# Substitutions in a minibinder against a bacterial DUF4440 domain-containing protein

Target: MRILAILLIASVCGISCSRSTDDFQPETIVALERGALDRWGKGDPQGFFDVMASDQTYFDPMTAKRIDGQDALKKYFAPFNGKIKIEKAEMIDPKVQRSGDLAVLTFNLVDYGAQVGDGPKTTARWNSTEVYQRLNGGWKIVHSHWSYVKPVLKEAGAN

Starting minibinder: MVEVKLENENLKAQYIPDDDPDIEHSYLVVYIKGEGMFIVAVPKSVKRFVVRYKDGELTVRKA

In silico complex, binder last:
């Protein structure tokens, strides 16, 4: 005999959503990248450093190893300080994929009228992946990866 | 002085030195007519380069 019971207890109900309200717009990430690109095209790489975390990581087609930290990246870019001029940088089909405090921006880039110092004007074409993280007071790049669209490059002096 | 031999008439190149003594590489900016600009890291110890573009492949080697 016995009972009875139902027991079902108080289910704590449970939809305890800790609802987090934020006003994120993907356009915020795109605008940060656009601002950095515009300064880069005027020979001012500080535009990127202003939106990069101090401990960011970086790859491009010239890197043999990942570059760690903003100080190392500044040394890496230093030969090009004041030499880059780009008449128009076109971000093509930027896409932002967000999870919590991380946002991944991907886009194709065409640099029109690109010039290094007194070199000829031409076009440069890139694929880019930028990982942004929400840090104290704003979104910062924590990882940046750039590749050429083409051609295939071979290193000088290998072997 | 760095010298660059271009094996194709559709090429130009520009040497950009990195004067930091802790950095072992400098750069060639290679211009390929119809393809655009490509920057290649090159060792500072090499003073003569040959640049070739053939079959969609850019090659930079020491002379």
């Amino acid at each position: 005999m016995r009972i009875l019971a139902i027991l079902l207890i108080a289910s704590v109900c449970g939809i305890s959503c800790s609802r987090s309200t934020d006003d994120f717009q993907p356009e915020t990430i795109v605008a940060l990248e656009r601002g950095a690109l515009d300064r880069w095209g005027k020979g001012d790489p500080q535009g990127f450093f202003d939106v990069m975390a101090s401990d960011q990581t970086y790859f491009d087609p010239m890197t043999a190893k990942r570059i760690d930290g903003q100080d190392a990246l500044k040394k890496y870019f230093a030969p090009f300080n004041g030499k880059i001029k780009i008449e128009k940088a076109e971000m093509i089909d930027p896409k932002v994929q967000r999870s919590g405090d991380l946002a991944v921006l991907t886009f194709n880039l065409v640099d029109y009228g690109a010039q290094v110092g007194d070199g000829p004007k031409t076009t440069a074409r890139w694929n880019s992946t930028e990982v942004y993280q929400r840090l104290n007071g704003g979104w910062k790049i924590v990882h940046s990866h750039w590749s050429y669209v083409k051609p295939v490059l071979k290193e000088a002096g290998a072997n | 002085m760095v010298e660059v031999k271009l094996e194709n008439e559709n090429l130009k190149a520009q040497y950009i030195p990195d004067d930091d003594p802790d950095i072992e590489h400098s750069y060639l900016v290679v211009y390929i007519k119809g393809e655009g600009m490509f920057i290649v890291a090159v060792p500072k110890s090499v003073k003569r380069f040959v640049v070739r573009y053939k079959d969609g492949e850019l090659t930079v080697r020491k002379a």

All structures and outcomes here are computed predictions, and none has been measured.

## Candidate 1

Binder glutamine 14 goes to glutamate and methionine 37 to phenylalanine. Gln14 hydrogen-bonds to the target's Val116 backbone, while Met37 lies against target Ala114, Val116 and Thr122. Predicted affinity falls sharply. No reliable binding arrangement emerges, so contacts cannot show which substitution is responsible.

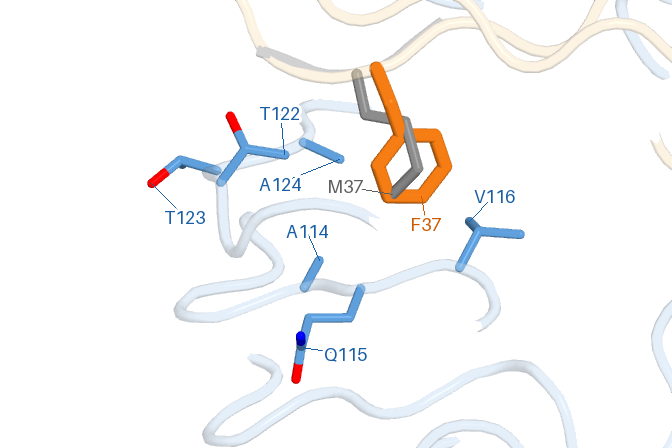
Methionine 37 to phenylalanine near target Val116 and Thr122, with the old side chain gray, the new one orange and target residues blue. These views use one predicted model apiece and draw its polar contacts as dashes; the text counts only contacts that most of the models share.

## Candidate 2

Glutamine 14 to glutamate returns, with aspartate 18 to serine and glutamate 35 to phenylalanine. Asp18 touches target Pro79, and Glu35 forms a salt bridge with target Lys150. Predicted binding is far weaker, again without a dependable complex. The shared Glu14 is a suspect, but is never tested alone.

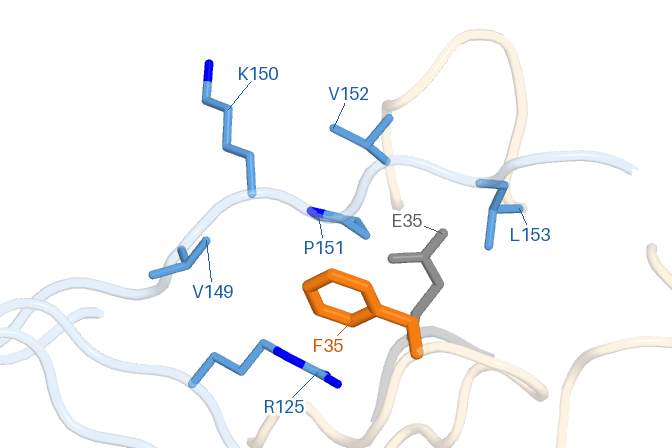
Glutamate 35 to phenylalanine near target Arg125 and Lys150.

## Candidate 3

Tyrosine 27 to phenylalanine removes the hydroxyl from a ring resting on target Met62, Tyr76, Pro79 and Phe80. Predicted affinity holds about level. Phe27 covers the same hydrophobic patch, suggesting that the ring does the work. The starting sequence remains the working design.

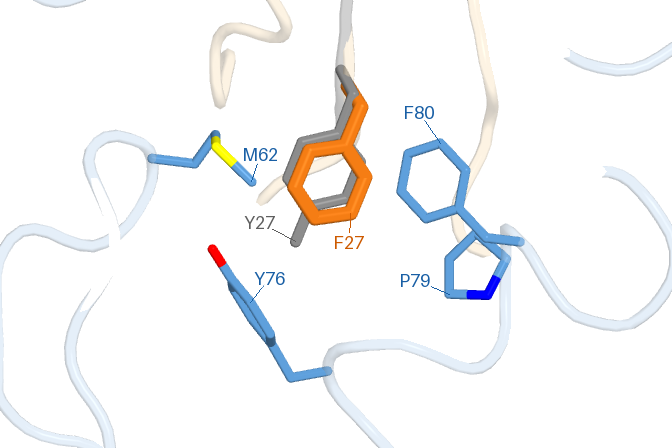
Tyrosine 27 to phenylalanine beside target Met62, Tyr76, Pro79 and Phe80.

## Candidate 4

Glutamine 14 goes to asparagine, tyrosine 27 to histidine and glutamate 57 to aspartate. On the target, the originals contact Val116, the hydrophobic patch and Lys154, respectively. Predicted affinity falls steeply. Asn14 loses target Val116, His27 keeps only target Met62 and Phe80, and Asp57 loses a salt bridge. The smaller side chains probably lack reach.

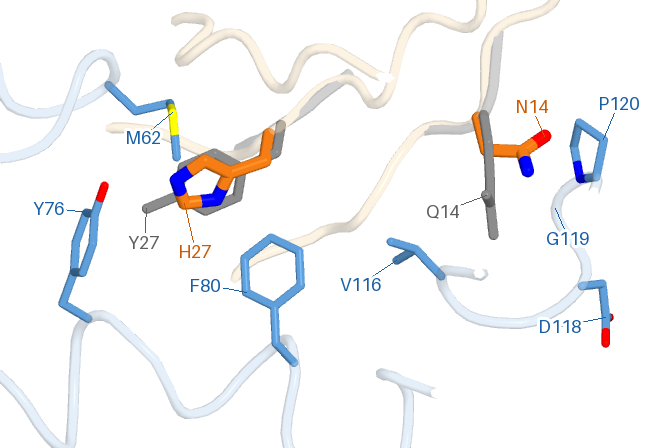
Tyrosine 27 to histidine and glutamine 14 to asparagine, with target Phe80 and Val116.

## Candidate 5

This combines isoleucine 16 to threonine, glutamate 35 to glutamine and phenylalanine 49 to alanine. Ile16 touches target Pro79, Phe80 and Val116, Glu35 pairs with target Lys150, and Phe49 has no stable target contact. The set is predicted to diminish binding. Thr16 loses target Val116, and Gln35 trades the salt bridge for target Pro151 and Val152. Removing the Phe49 ring may also loosen the binder's fold.

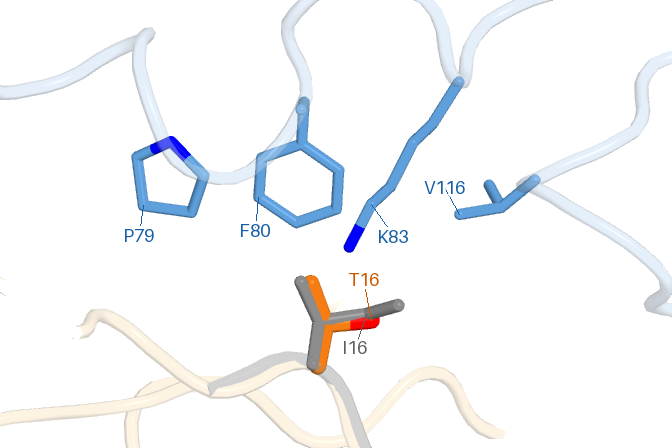
Isoleucine 16 to threonine near target Pro79, Phe80 and Val116.

## Candidate 6

Lysine 12 goes to glutamate and phenylalanine 38 to glutamine. Lys12 grazes target Pro120, while Phe38 rests on target Tyr148, Lys150 and Pro151. Predicted binding is essentially unchanged, and neither is kept. Glu12 settles against target Pro120 and Gln38 retains only target Tyr148, so the ring's other contacts seem dispensable or compensated.

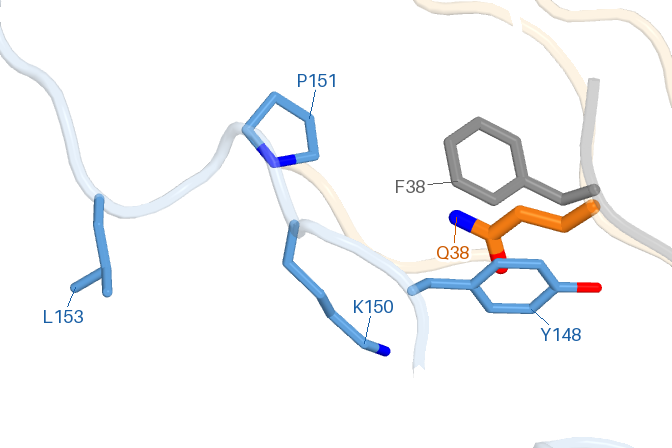
Phenylalanine 38 to glutamine near target Tyr148, Lys150 and Pro151.

## Candidate 7

Glutamate 35 goes to histidine, methionine 37 to glutamine and leucine 58 to methionine. Their target partners include Lys150, Val116 and Leu153, respectively. The candidate is predicted to bind more weakly. The binder shifts, His35 lacks the salt bridge and Met58 disengages. Gln37 loses target Ala114 and Val116, plausibly because an amide suits that nonpolar surface poorly.

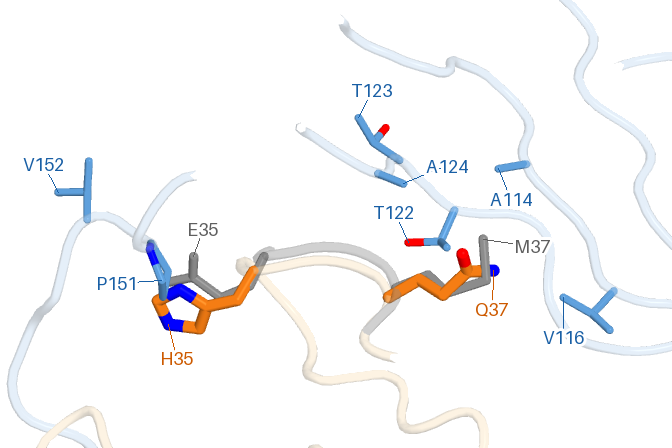
Methionine 37 to glutamine and glutamate 35 to histidine, with target Thr122 and Pro151.

## Candidate 8

Valine 42 to glutamate accompanies glutamate 57 to glutamine. Val42 has no lasting target contact, while Glu57 pairs with target Lys154. Predicted affinity falls. Neither replacement engages the target, and binder Tyr27 loses target Met62. The missing salt bridge may contribute, as may the new charge at position 42.

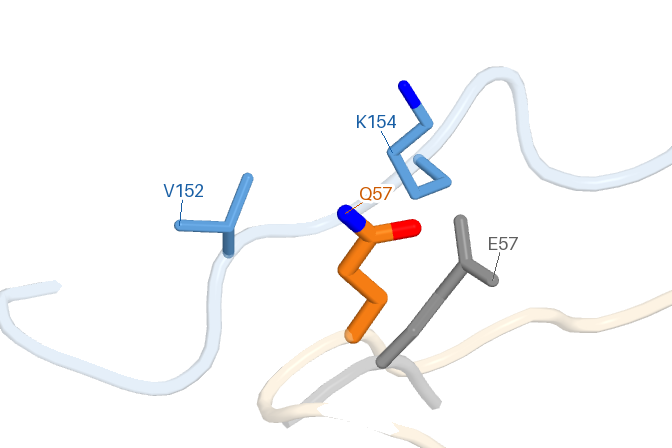
Glutamate 57 to glutamine near target Val152 and Lys154.

## Candidate 9

Alanine 41 to leucine enlarges a side chain sitting against target Met62. Predicted affinity falls sharply. Leu41 touches the same residue, so contacts alone do not explain the loss, but there may be room only for something small.

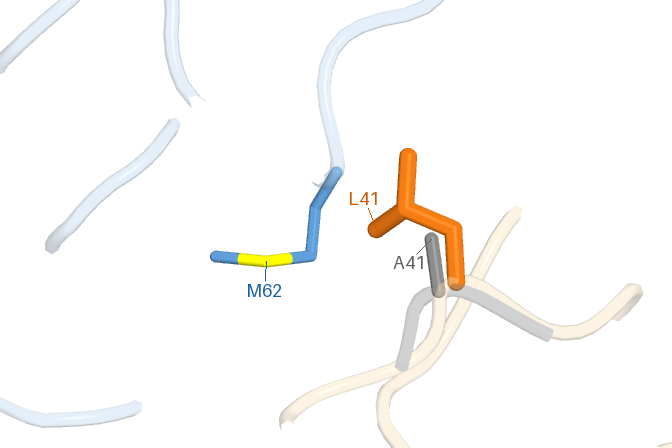
Alanine 41 to leucine beside target Met62.

## Candidate 10

Glutamine 14 goes to methionine and tyrosine 31 to phenylalanine. Gln14 bonds to target Val116, and Tyr31 covers target Pro120 and Thr122. Predicted affinity hardly moves, and the working design stays. Phe31 keeps the ring contacts, while Met14 moves to target Gly119, suggesting that the Gln14 hydrogen bond is replaceable.

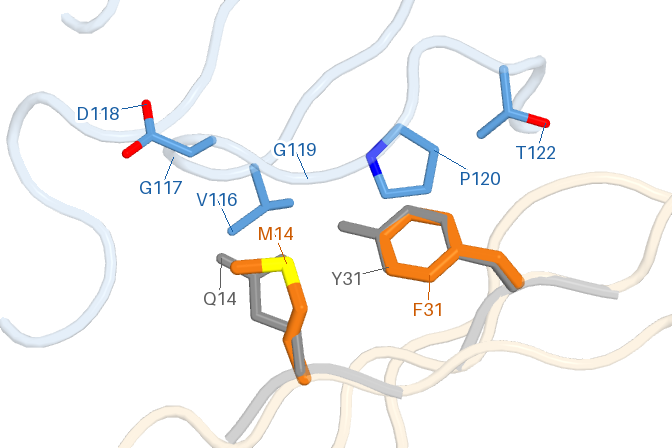
Tyrosine 31 to phenylalanine and glutamine 14 to methionine, with target Gly119, Pro120 and Thr122.

## Candidate 11

Aspartate 20 to glycine comes with leucine 58 to valine. Asp20 brushes target Lys75, while Leu58 touches target Leu153 and pairs with the flanking backbone. Together they are predicted to diminish binding. Neither new residue holds a contact. Valine may be too short, and glycine may loosen its loop.

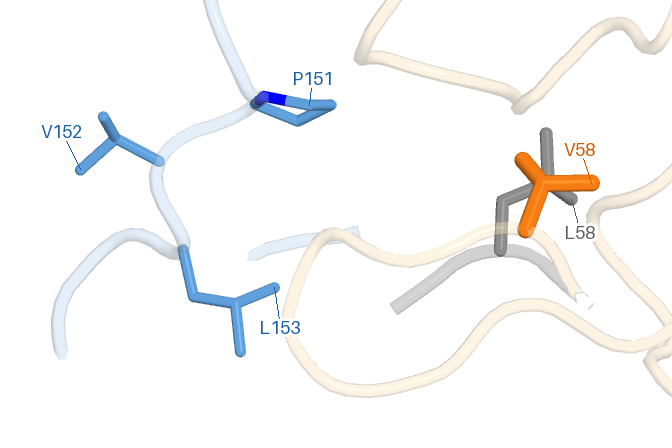
Leucine 58 to valine near target Val152 and Leu153.

## Candidate 12

Tyrosine 27 to phenylalanine and alanine 41 to proline both alter neighbours of target Met62. Predicted affinity falls, although the contacts persist. Since Phe27 alone is neutral, proline is the likely cause, perhaps because its constrained backbone lacks the amide hydrogen used in strand pairing.

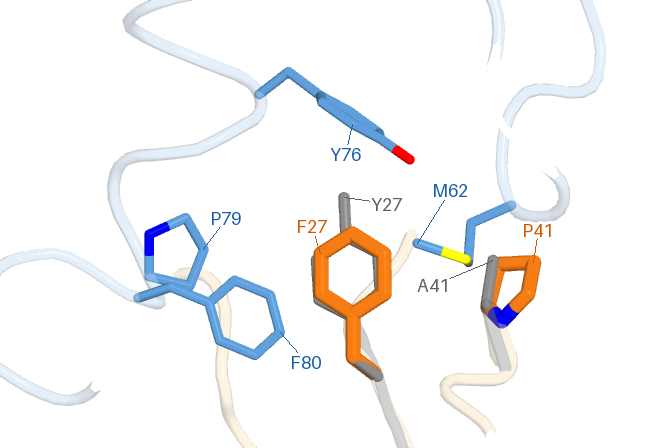
Tyrosine 27 to phenylalanine and alanine 41 to proline, with target Met62 and Phe80.

## Candidate 13

Aspartate 18 to glutamine changes a loop residue touching target Pro79. Predicted affinity rises, making this the working design. Gln18 keeps that contact and hydrogen-bonds to the target's Lys75 backbone, while binder Tyr27 gains a bond to the target's Tyr76 backbone. The longer amide probably reaches a helix carbonyl, donating a hydrogen bond as aspartate cannot.

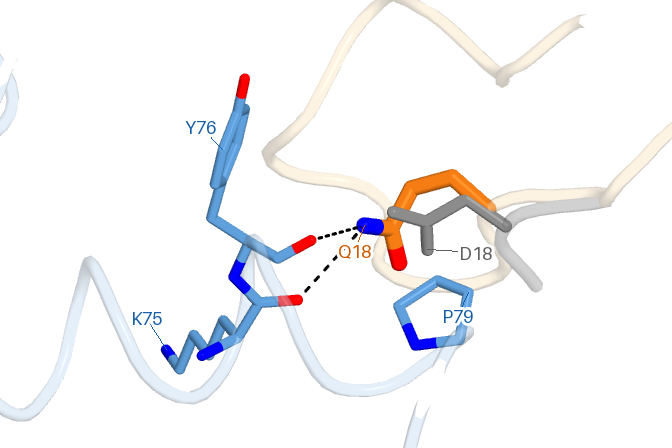
Aspartate 18 to glutamine near target Lys75, Tyr76 and Pro79.

## Candidate 14

Glutamine 18 to serine shortens the residue now bonded to target Lys75. The candidate is predicted to bind much more weakly. Ser18 only skims target Pro79, and binder Asp20 and Ile23 lose target Lys75. Serine can donate a hydrogen bond but apparently cannot span the gap.

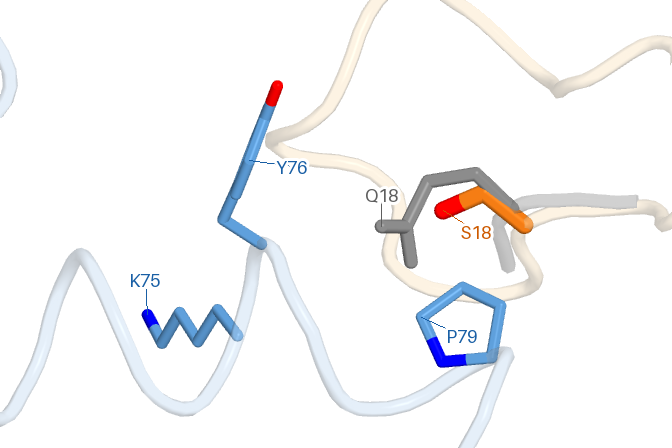
Glutamine 18 to serine near target Lys75 and Pro79.

## Candidate 15

Lysine 12 goes to glutamine, isoleucine 23 to phenylalanine and tyrosine 27 to phenylalanine. Lys12 grazes target Pro120, Ile23 touches target Lys75, and Tyr27 meets target Tyr76, Pro79 and Phe80. The combination is predicted to boost binding and is carried forward. Phe23 adds target Tyr76, Phe27 gives up its hydrogen bond but regains target Met62, and Gln12 stays peripheral. Broader aromatic packing may explain the gain, though no substitution is isolated here.

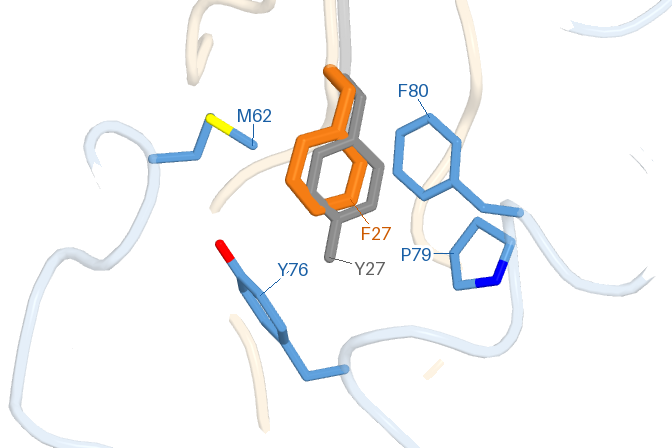
Tyrosine 27 to phenylalanine among target Met62, Tyr76, Pro79 and Phe80.

## Candidate 16

Glutamate 7 to leucine joins tyrosine 53 to phenylalanine. Glu7 has no persistent target contact, and Tyr53 only brushes target Pro151. This candidate is predicted to bind more tightly and becomes the working design. Neither new residue engages the target, so contacts leave the gain unexplained.

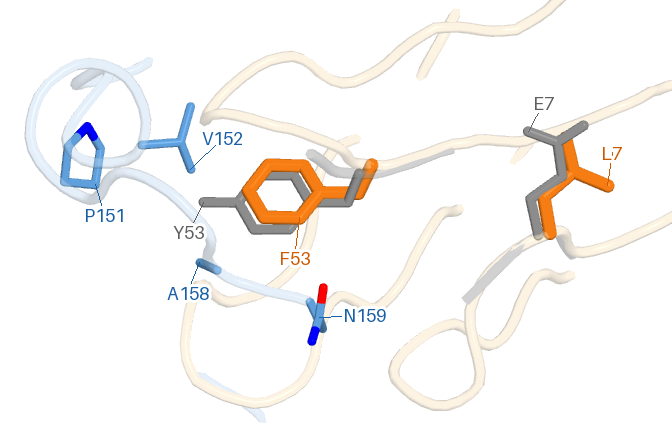
Tyrosine 53 to phenylalanine and glutamate 7 to leucine, with target Pro151 and Val152.

## Candidate 17

Glutamine 18 goes to glutamate and glycine 56 to aspartate. Gln18 now bonds to the backbone of target Lys75 and Tyr76, while Gly56 skims target Val152 and Leu153. Predicted affinity falls sharply. Asp56 gains a backbone bond to target Val152, but Glu18 loses its hydrogen bonds, and binder Asp20 and Asp22 release target Lys75. A carboxylate cannot donate to carbonyls, which probably unseats the loop.

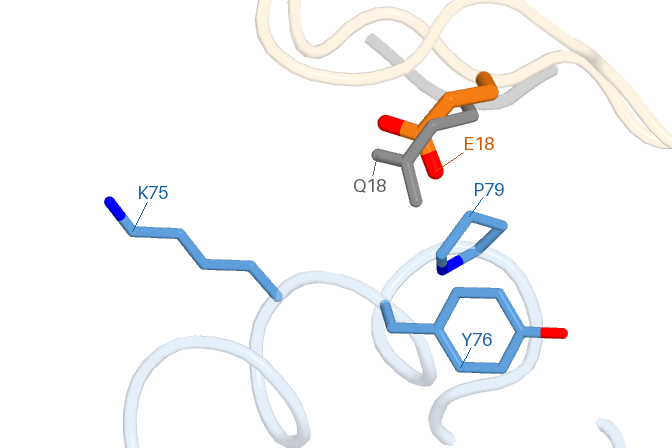
Glutamine 18 to glutamate near target Lys75, Tyr76 and Pro79.

## Candidate 18

Methionine 37 to phenylalanine now appears alone. Met37 lies on target Ala114, Val116 and Thr122 and pairs backbones with target Thr123. Predicted affinity falls. Phe37 keeps the packing and adds target Ala124, but loses the backbone bond, suggesting that the rigid ring pushes the strands apart.

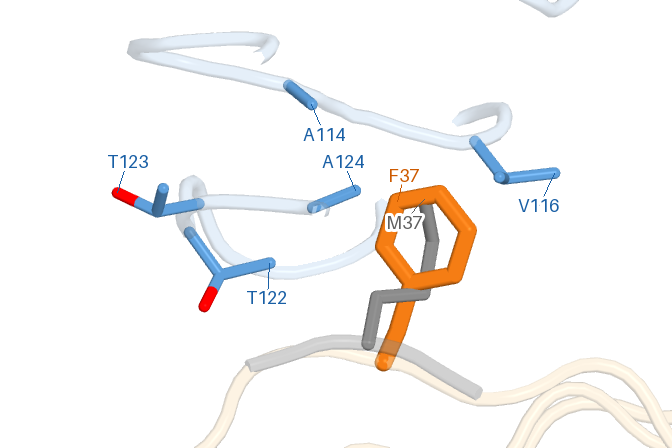
Methionine 37 to phenylalanine near target Val116, Thr123 and Ala124.

## What the predictions favor

The best design is candidate 16, predicted to bind far more tightly than the start. It carries Leu7, Gln12, Gln18, Phe23, Phe27 and Phe53.

Final sequence: MVEVKLLNENLQAQYIPQDDPDFEHSFLVVYIKGEGMFIVAVPKSVKRFVVRFKDGELTVRKA

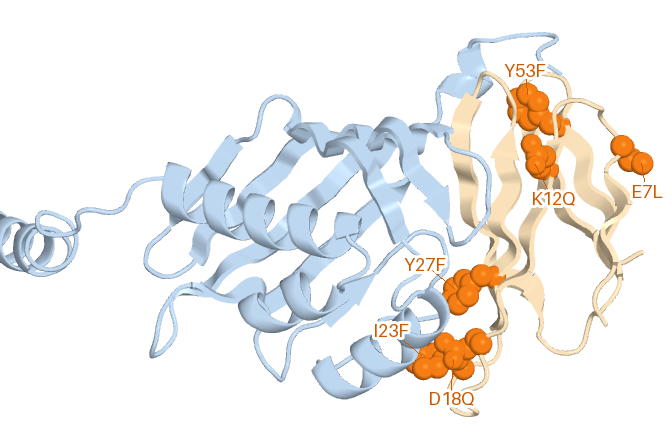
The final complex, with the target pale blue, the binder pale orange and side chains that differ from the start as orange spheres.

At the target's Lys75 to Phe80 helix, the predictions favor a long, neutral hydrogen-bond donor at binder position 18 and aromatic rings at 23 and 27. Binder Ile16 adds hydrophobic packing, and Asp22 pairs with target Lys75.

Along the target's strands, they favor a ring at binder position 31 and flexible, nonpolar methionine at 37, which preserves backbone pairing. Beside target Met62, they favor a small alanine at binder position 41. Binder Ile39, never varied, also covers this patch and bonds through its backbone to target Tyr148.

The predictions argue against serine or glutamate at binder position 18, phenylalanine at 37, and leucine or proline at 41. Glu14, His27 and Gln37 also look unfavorable in the binder, although each appears only alongside other substitutions.